# Design review: a nanobody against an Emiliania huxleyi ClpS domain protein

The target is the adaptor protein ClpS core domain-containing protein from Emiliania huxleyi: MADAMPPRARAPTMDATSSARGELCSVLLMDDGFNMREYVARVLMMVCELSESEADRLMMQAHWEYSSVVGTWERPVAQHICDGLKQAGLHAAIQPESAIQTDSDEPS

The starting binder is a 118-residue nanobody: QVQLVETGGGLVQAGGSLRLSCATSGFTFSGKLTGWYRQAPGKERELVASILGTGFILYADSVKGRFTISRDNAKNTISLEMNSLKPDDTAVYYCNILDLRSGRYSNWGQGTQVTVSS

Predicted complex (target, then binder):
């Protein structure tokens, strides 16, 4: 269910309407190798309001594929959620879509 | 469409307190992030405090321990109690409700100015 289908978010900065600034940022969960899987999933449920099945899938994806996209939001929200994940002890980062990558594609 | 009206801003000395209020037209909480944002001149808008539909609350590190977000469902208000204010807290403050799955905000209000003098 909760595959890598990122939410689309917009901040009010457009010239024609008060629509978004246009830059979306993905919040990445990275494999840390140390936190228990149940803990990681619970943090995702709590901080990102994901279902148990979505959190389990994204946690396992990060484990097997080194990272997973937990969500995509405008930068203020993406940064806020990312910081919350870090405060809970998870390895997380944001990645702007304008950086030529829309998810956890790895150059190597 | 949820309407948002921010009030409670003003000029205050450093160390002072303010309480912001956000009147909404009602909404369902599940799947929503309700939050207070701020934007200072020349800076990007940042989310400083949020409540999720589950009741989980997050604060930015810069305001943790000083700001308290709360929600009154009967009055359809979202409040931000700001204590120990610093000049760096000077900004226009906005509330909004974000649908976490779609990433869509409600319409932004005009915001309320908070100015903290040293």
């Amino acid at each position: 269910m909760a595959d890598a289908m990122p939410p689309r978010a917009r901040a009010p900065t457009m010239d024609a309407t008060s629509s978004a600034r246009g830059e979306l940022c993905s919040v990445l969960l990275m494999d840390d190798g140390f936190n228990m899987r149940e803990y990681v999933a619970r943090v995702l449920m709590m901080v990102c309001e994901l279902s148990e099945s979505e959190a389990d899938r994204l946690m396992m994806q990060a484990h097997w594929e080194y990272s997973s996209v937990v969500g995509t939001w405008e930068r203020p929200v993406a940064q806020h959620i990312c910081d919350g994940l870090k405060q809970a002890g998870l390895h997380a980062a944001i990645q702007p879509e304008s950086a030529i990558q829309t998810d956890s594609d790895e150059p190597s | 469409q949820v309407q948002l009206v921010e009030t409670g801003g003003g000029l205050v000395q450093a160390g002072g307190s303010l309480r912001l209020s956000c009147a909404t037209s009602g909404f369902t909480f599940s799947g929503k992030l309700t939050g207070w944002y701020r934007q200072a001149p020349g800076k990007e808008r940042e989310l400083v405090a949020s409540i999720l539909g589950t009741g989980f609350i997050l604060y930015a590190d810069s305001v943790k321990g000083r700001f308290t977000i709360s929600r009154d469902n009967a009055k359809n208000t979202i409040s931000l109690e700001m204590n120990s204010l610093k000049p760096d807290d000077t900004a226009v403050y906005y509330c909004n409700i974000l649908d976490l799955r779609s990433g869509r905000y409600s319409n932004w209000g005009q915001g309320t100015q908070v100015t903290v003098s040293s």

The site centres on a target helix carrying Pro76, Val77, His80, Ile81, Gly84 and Gln87. Nearby on the target lie Trp73 and Glu74 on a strand, Met46 and Val47 on another helix, and Glu49 in a loop. The nanobody meets this surface with its CDR loops and part of its framework. Numbering is sequential along each chain and follows no antibody scheme.

All structures and binding outcomes here are computed predictions, with no measurements behind them. Each variant is made from and compared with the reference, the best design up to that point.

## Gly53Ile

Under Gly53Ile, the interface is predicted to become neither stronger nor weaker. This CDR2 position keeps its backbone hydrogen bond to target Glu49, and isoleucine adds packing against that residue. The binder shifts, however, and its Gly31 and Thr54 lose their contacts with Glu49, which may cancel the benefit. The starting design remains the reference.

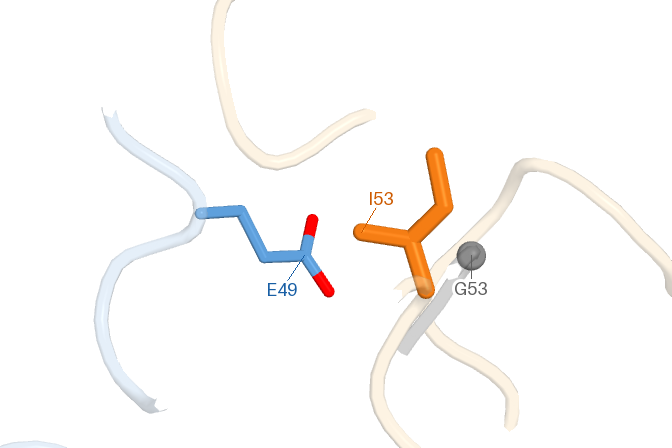
Gly53Ile beside target Glu49, with the old side chain in gray, the new one in orange and the target residue in blue. In every panel, a dashed line is a polar contact in that particular model; the text goes by what most predictions agree on, which may be fewer bonds.

## Leu33Arg

Predicted affinity after Leu33Arg stands far below that of the reference. Leu33, in CDR1, rests against target Ile81, whereas the arginine variant cannot be placed reliably on the target. A long, charged side chain probably suits this hydrophobic spot poorly.

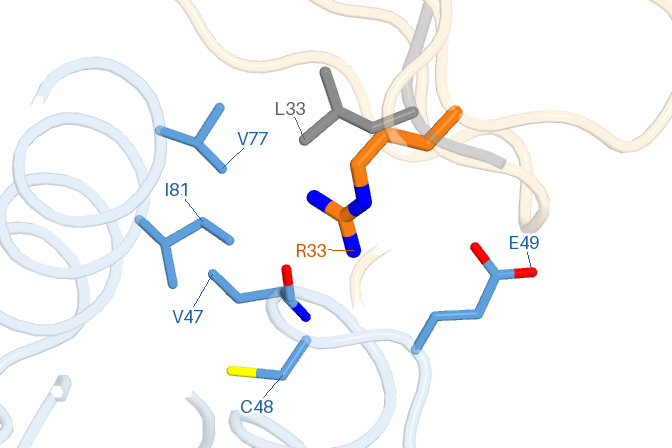
Leu33Arg overlaid on the reference pose, with target Val47, Glu49, Val77 and Ile81.

## Tyr105Arg

The computed binding outcome for Tyr105Arg, set against the reference, is a wash. In CDR3, tyrosine's packing against target Glu74 and Val77 gives way to a salt bridge with Glu74. As the pose moves, binder Thr54 gains a backbone hydrogen bond to target Glu49, while binder Leu47 and Asp61 lose hydrogen bonds to target His80 and Gln87. The exchanges appear to balance, and tyrosine stays.

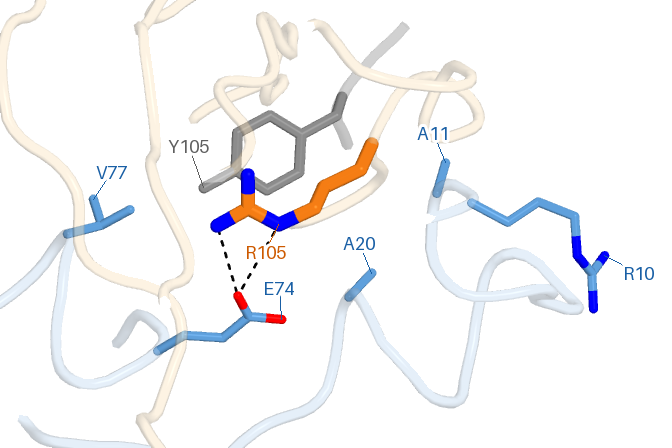
Tyr105Arg with nearby target residues, including Glu74 and Val77.

## Ser50Arg

The Ser50Arg variant's modelled grip on the target is far looser than before. Ser50, in CDR2, lies against target His80 and hydrogen-bonds to it. With arginine, no convincing complex emerges, plausibly because so long a side chain cannot reproduce serine's close polar contact.

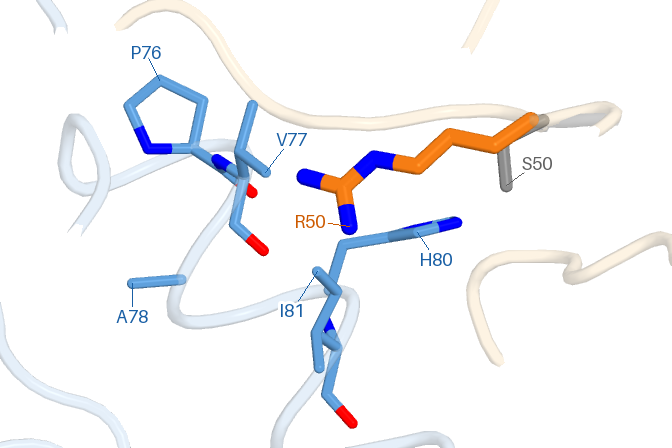
Ser50Arg overlaid on the reference pose, with target Pro76, Val77, His80 and Ile81.

## Ser50Ala

What Ser50Ala is expected to produce is much weaker binding. Alanine removes only the hydroxyl that bonds to target His80, yet the binder's placement becomes uncertain. Crowding cannot explain this loss, which suggests that the hydroxyl itself matters.

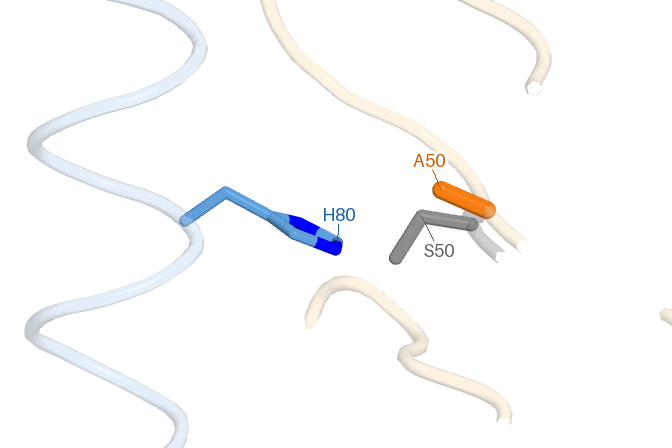
Ser50Ala overlaid on the reference pose beside target His80.

## Gly53His

Introduced into this binder, Gly53His is a large setback for predicted binding. Glycine's backbone bonds to target Glu49, but the histidine variant has no dependable pose. Since isoleucine is tolerated here, the difficulty may be the ring's shape or polarity more than added bulk.

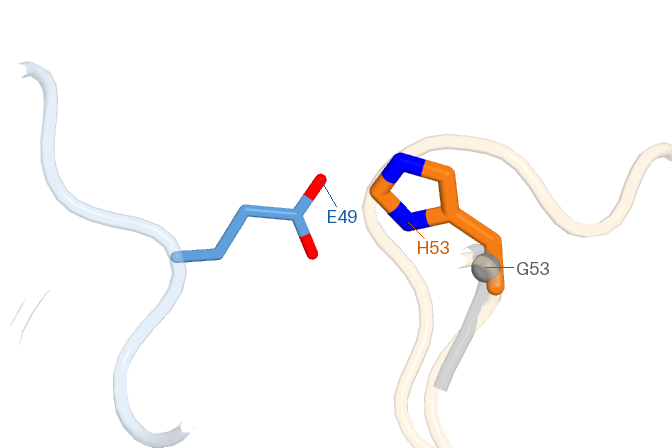
Gly53His beside target Glu49.

## Ser50Leu

Under Ser50Leu, the interface is predicted to become much weaker. Leucine's side chain cannot replace serine's hydrogen bond to target His80, and the model finds no settled arrangement for the complex. Extra hydrophobic surface seems to be no substitute for the hydroxyl.

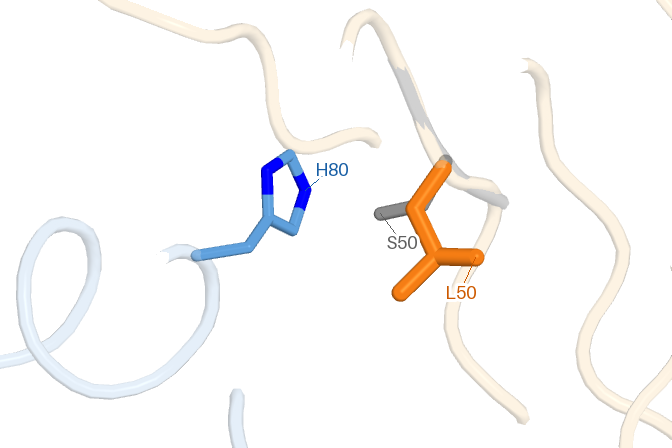
Ser50Leu superimposed on the reference pose, with target His80.

## Gly53Gln

Computed affinity after Gly53Gln stands below that of the reference. The backbone bond to target Glu49 survives, and binder Thr54 gains a similar one, but the pose shifts and binder Leu47 and Asp61 lose their hydrogen bonds to target His80 and Gln87. The same changes accompany the neutral Tyr105Arg, so they are an incomplete explanation. Unlike isoleucine, glutamine adds no packing that might offset the cost of replacing glycine.

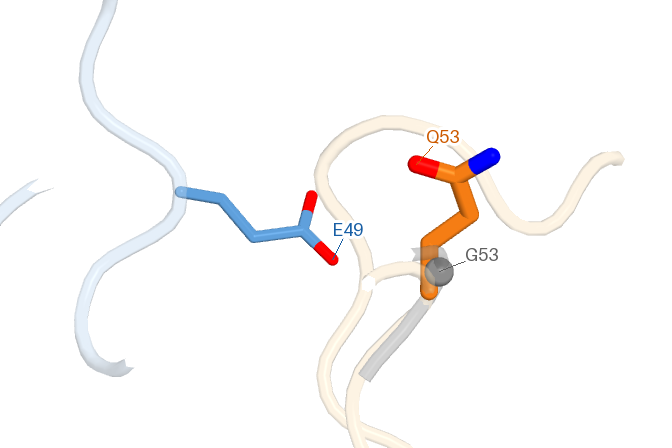
Gly53Gln beside target Glu49.

## Ser50Asn

The predicted binding outcome for Ser50Asn, relative to the reference, is a heavy loss. Asparagine could in principle hydrogen-bond to target His80 as serine does, but the variant yields no trustworthy pose. Polarity alone therefore looks insufficient, and the position probably needs serine's short reach as well.

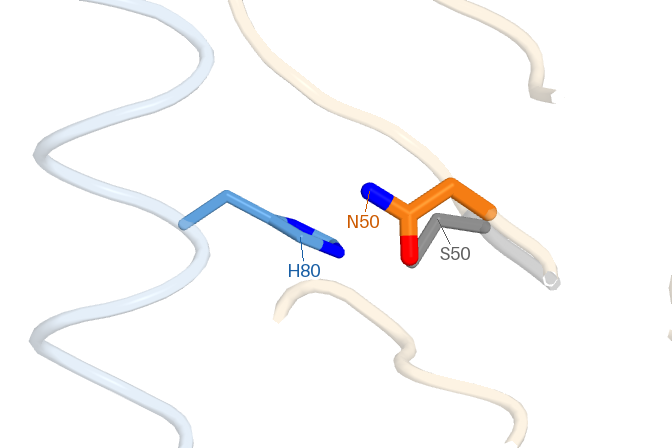
Ser50Asn superimposed on the reference pose, with target His80.

## Tyr59Thr

The Tyr59Thr variant's modelled grip is about as tight as before. Both side chains at this CDR2 position only graze target His80 and Gln87, which may be why the ring is dispensable. The pose adjusts and binder Leu58 picks up packing against target Val47, to no clear advantage. The starting design is still the reference.

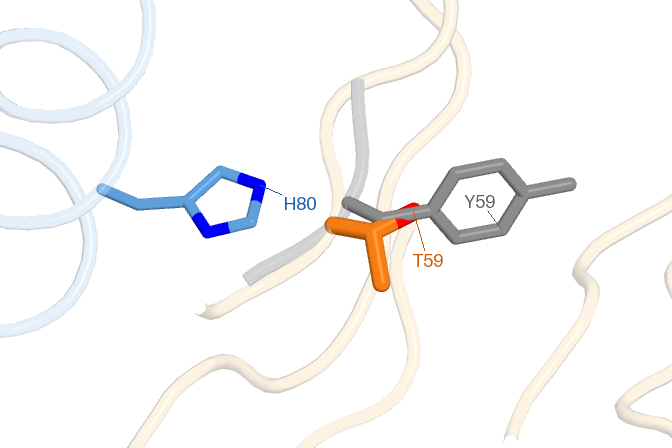
Tyr59Thr near target His80.

## Leu98Arg

Leu98Arg produces much weaker predicted binding. Leu98, in CDR3, sits against target Trp73 and Val77, and with arginine the complex is no longer well defined. A likely cause is the cost of pressing a charge onto a nonpolar patch, even with target Glu74 nearby.

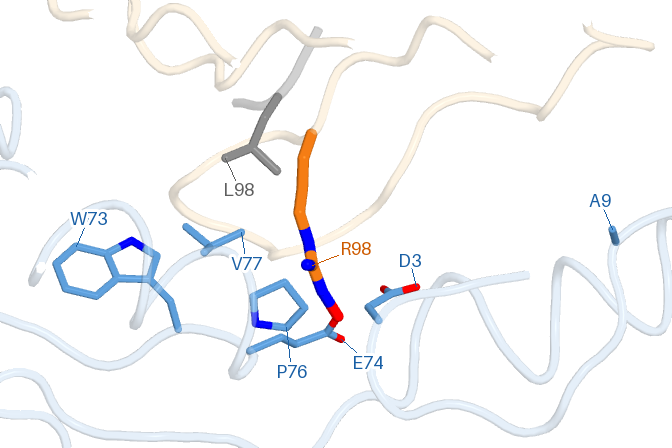
Leu98Arg with target residues including Trp73, Glu74, Pro76 and Val77.

## Thr54Ser

Introduced into this binder, Thr54Ser is an improvement for predicted binding. Threonine in CDR2 packs against target Glu49, whereas serine only brushes it, so the contacts do not explain the gain. Dropping the methyl group may let the loop sit more comfortably. The mutation is carried forward, and this variant becomes the reference.

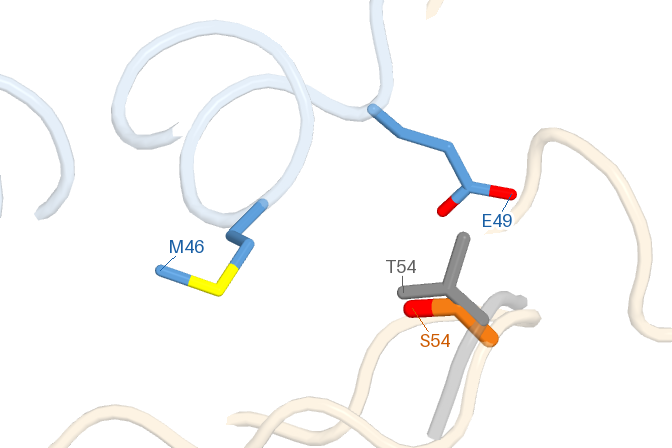
Thr54Ser with target Met46 and Glu49.

## Ser54Glu

Under Ser54Glu, the interface is expected to become much weaker. Serine's light touch on target Glu49 disappears, glutamate finds no lasting partner, and the binder shifts. Repulsion between the new carboxylate and Glu49 is a reasonable inference. Serine stays.

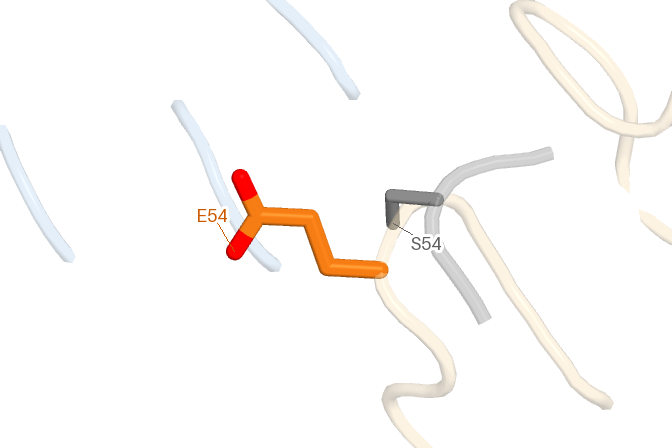
Ser54Glu, with no target residue close enough to be drawn.

## Leu100Phe

Predicted affinity after Leu100Phe stands below that of the reference. Leu100, in CDR3, packs against target Trp73 and makes a backbone hydrogen bond to it. Phenylalanine spreads across target Cys48, Glu49 and Trp73, but that bond is lost, as is the one from binder Gly31 to target Glu49. Broader packing apparently fails to repay the lost backbone bonds.

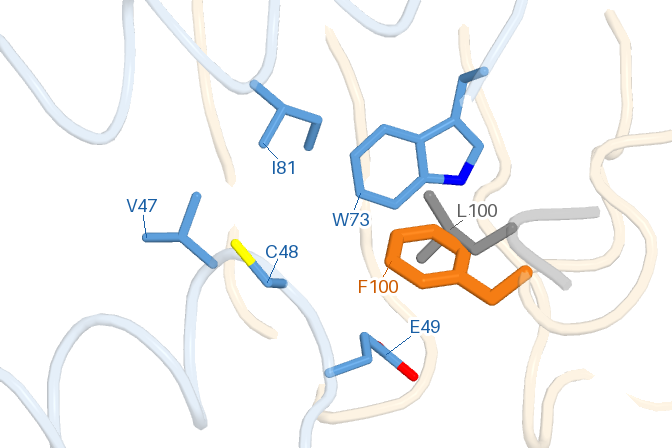
Leu100Phe with target Val47, Cys48, Glu49, Trp73 and Ile81.

## Arg101Tyr

The computed binding outcome for Arg101Tyr, compared with the reference, is a loss. Neither residue at this CDR3 position holds a consistent target contact here, and binder Tyr37 even gains packing against target Val77, so the contacts leave the result unexplained. Arg101 does form a salt bridge with target Glu54 in the starting design, hinting that its charge is useful.

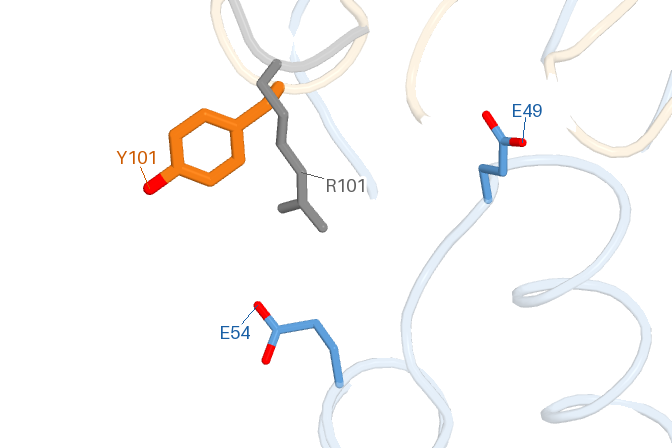
Arg101Tyr with target Glu49 and Glu54.

## Ser50Ala

Made this time alongside Thr54Ser, the Ser50Ala variant again has a far looser predicted grip. Without the hydroxyl that bonds to target His80, the binder cannot be positioned with any certainty. Serine at binder position 54 does not appear to relieve that dependence.

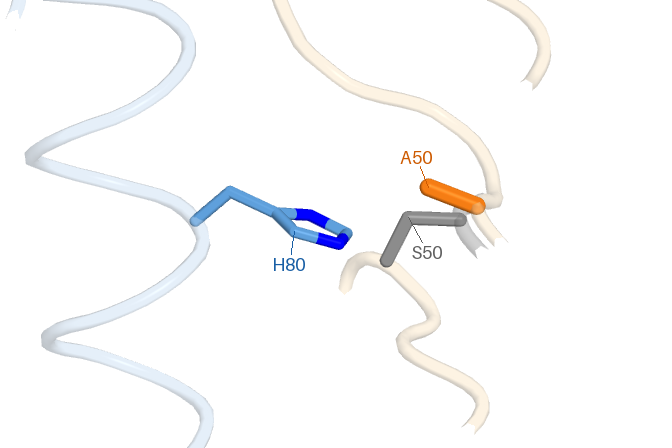
Ser50Ala laid over the reference pose, with target His80.

## Leu33Ile

What Leu33Ile produces in the model is weaker binding. In the current reference, Leu33 only skims target Val77, while isoleucine packs against target His80 in a shifted pose. Binder Phe56, Ile57 and Leu58 gain contacts with target Gly84, Gln87 and Asp83, respectively. However, binder Leu47 loses its packing against target Val77, and both Leu47 and Leu58 lose backbone hydrogen bonds to target His80. Branching closer to the backbone may push the binder into a poorer seat on the helix.

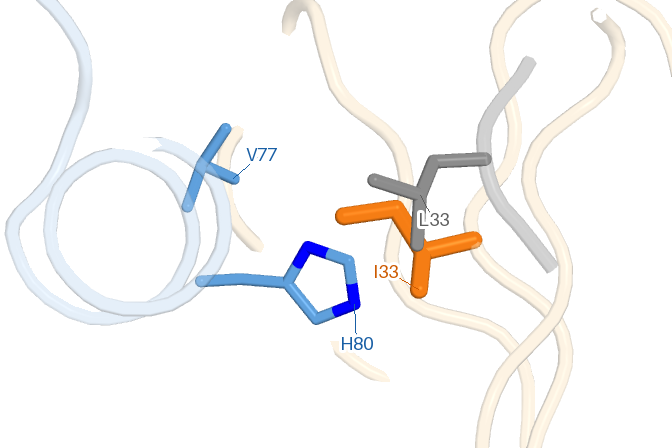
Leu33Ile with target Val77 and His80.

## Phe56Ile

Introduced into the reference, Phe56Ile is an improvement for predicted binding. Phenylalanine in CDR2 covers target Met46 and Val47, while isoleucine keeps only Met46. Elsewhere, binder Tyr37 gains packing against target Val77, and binder Tyr105 gains a hydrogen bond to target Glu74. The smaller hydrophobic side chain may let the rest of the interface settle better. The mutation is kept.

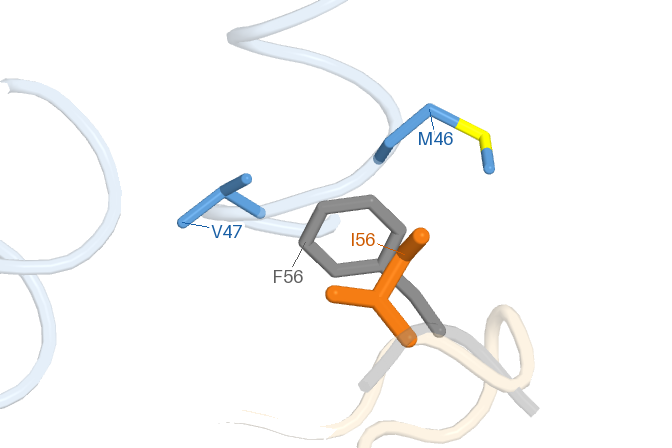
Phe56Ile with target Met46 and Val47.

## Thr54Ser + Phe56Ile

The best design overall carries Thr54Ser + Phe56Ile and is predicted to bind far better than the starting nanobody.

Its sequence is: QVQLVETGGGLVQAGGSLRLSCATSGFTFSGKLTGWYRQAPGKERELVASILGSGIILYADSVKGRFTISRDNAKNTISLEMNSLKPDDTAVYYCNILDLRSGRYSNWGQGTQVTVSS

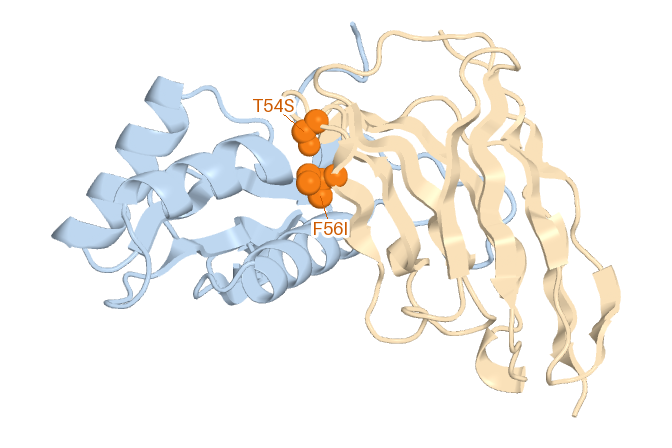
The whole final complex, with the target in pale blue, the binder in pale orange and the Thr54Ser + Phe56Ile side chains as orange spheres.

## What the predictions favor

The predictions favor a binder seated on the target helix around Val77 and His80. The clearest requirement is binder Ser50, whose small hydroxyl side chain bonds to target His80. Alanine, leucine, asparagine and arginine all bring large predicted losses there. Binder Tyr37, Leu47, Leu58 and Leu98 supply the surrounding hydrophobic packing, although only Leu98 among them is tested by mutation. Binder position 33 prefers leucine even to isoleucine.

Near target Met46 and Glu49, the models favor compact, uncharged CDR2 residues: glycine at 53 (with isoleucine tolerated), serine at 54 and isoleucine at 56. In the final complex, binder Ser54 packs against target Met46 and hydrogen-bonds to its backbone, while the backbones of binder Gly53 and Ser54 engage target Glu49.

In CDR3, they favor Leu100, with its backbone bond to target Trp73, and Arg101, which pairs with target Glu54 in the final complex. Binder position 105 accepts either tyrosine or arginine opposite target Glu74, and the peripheral position 59 in CDR2 accepts tyrosine or threonine.

The changes to avoid in the binder, on these predictions, are replacing Ser50, putting arginine at 33 or 98, histidine or glutamine at 53, glutamate at 54, phenylalanine at 100 or tyrosine at 101.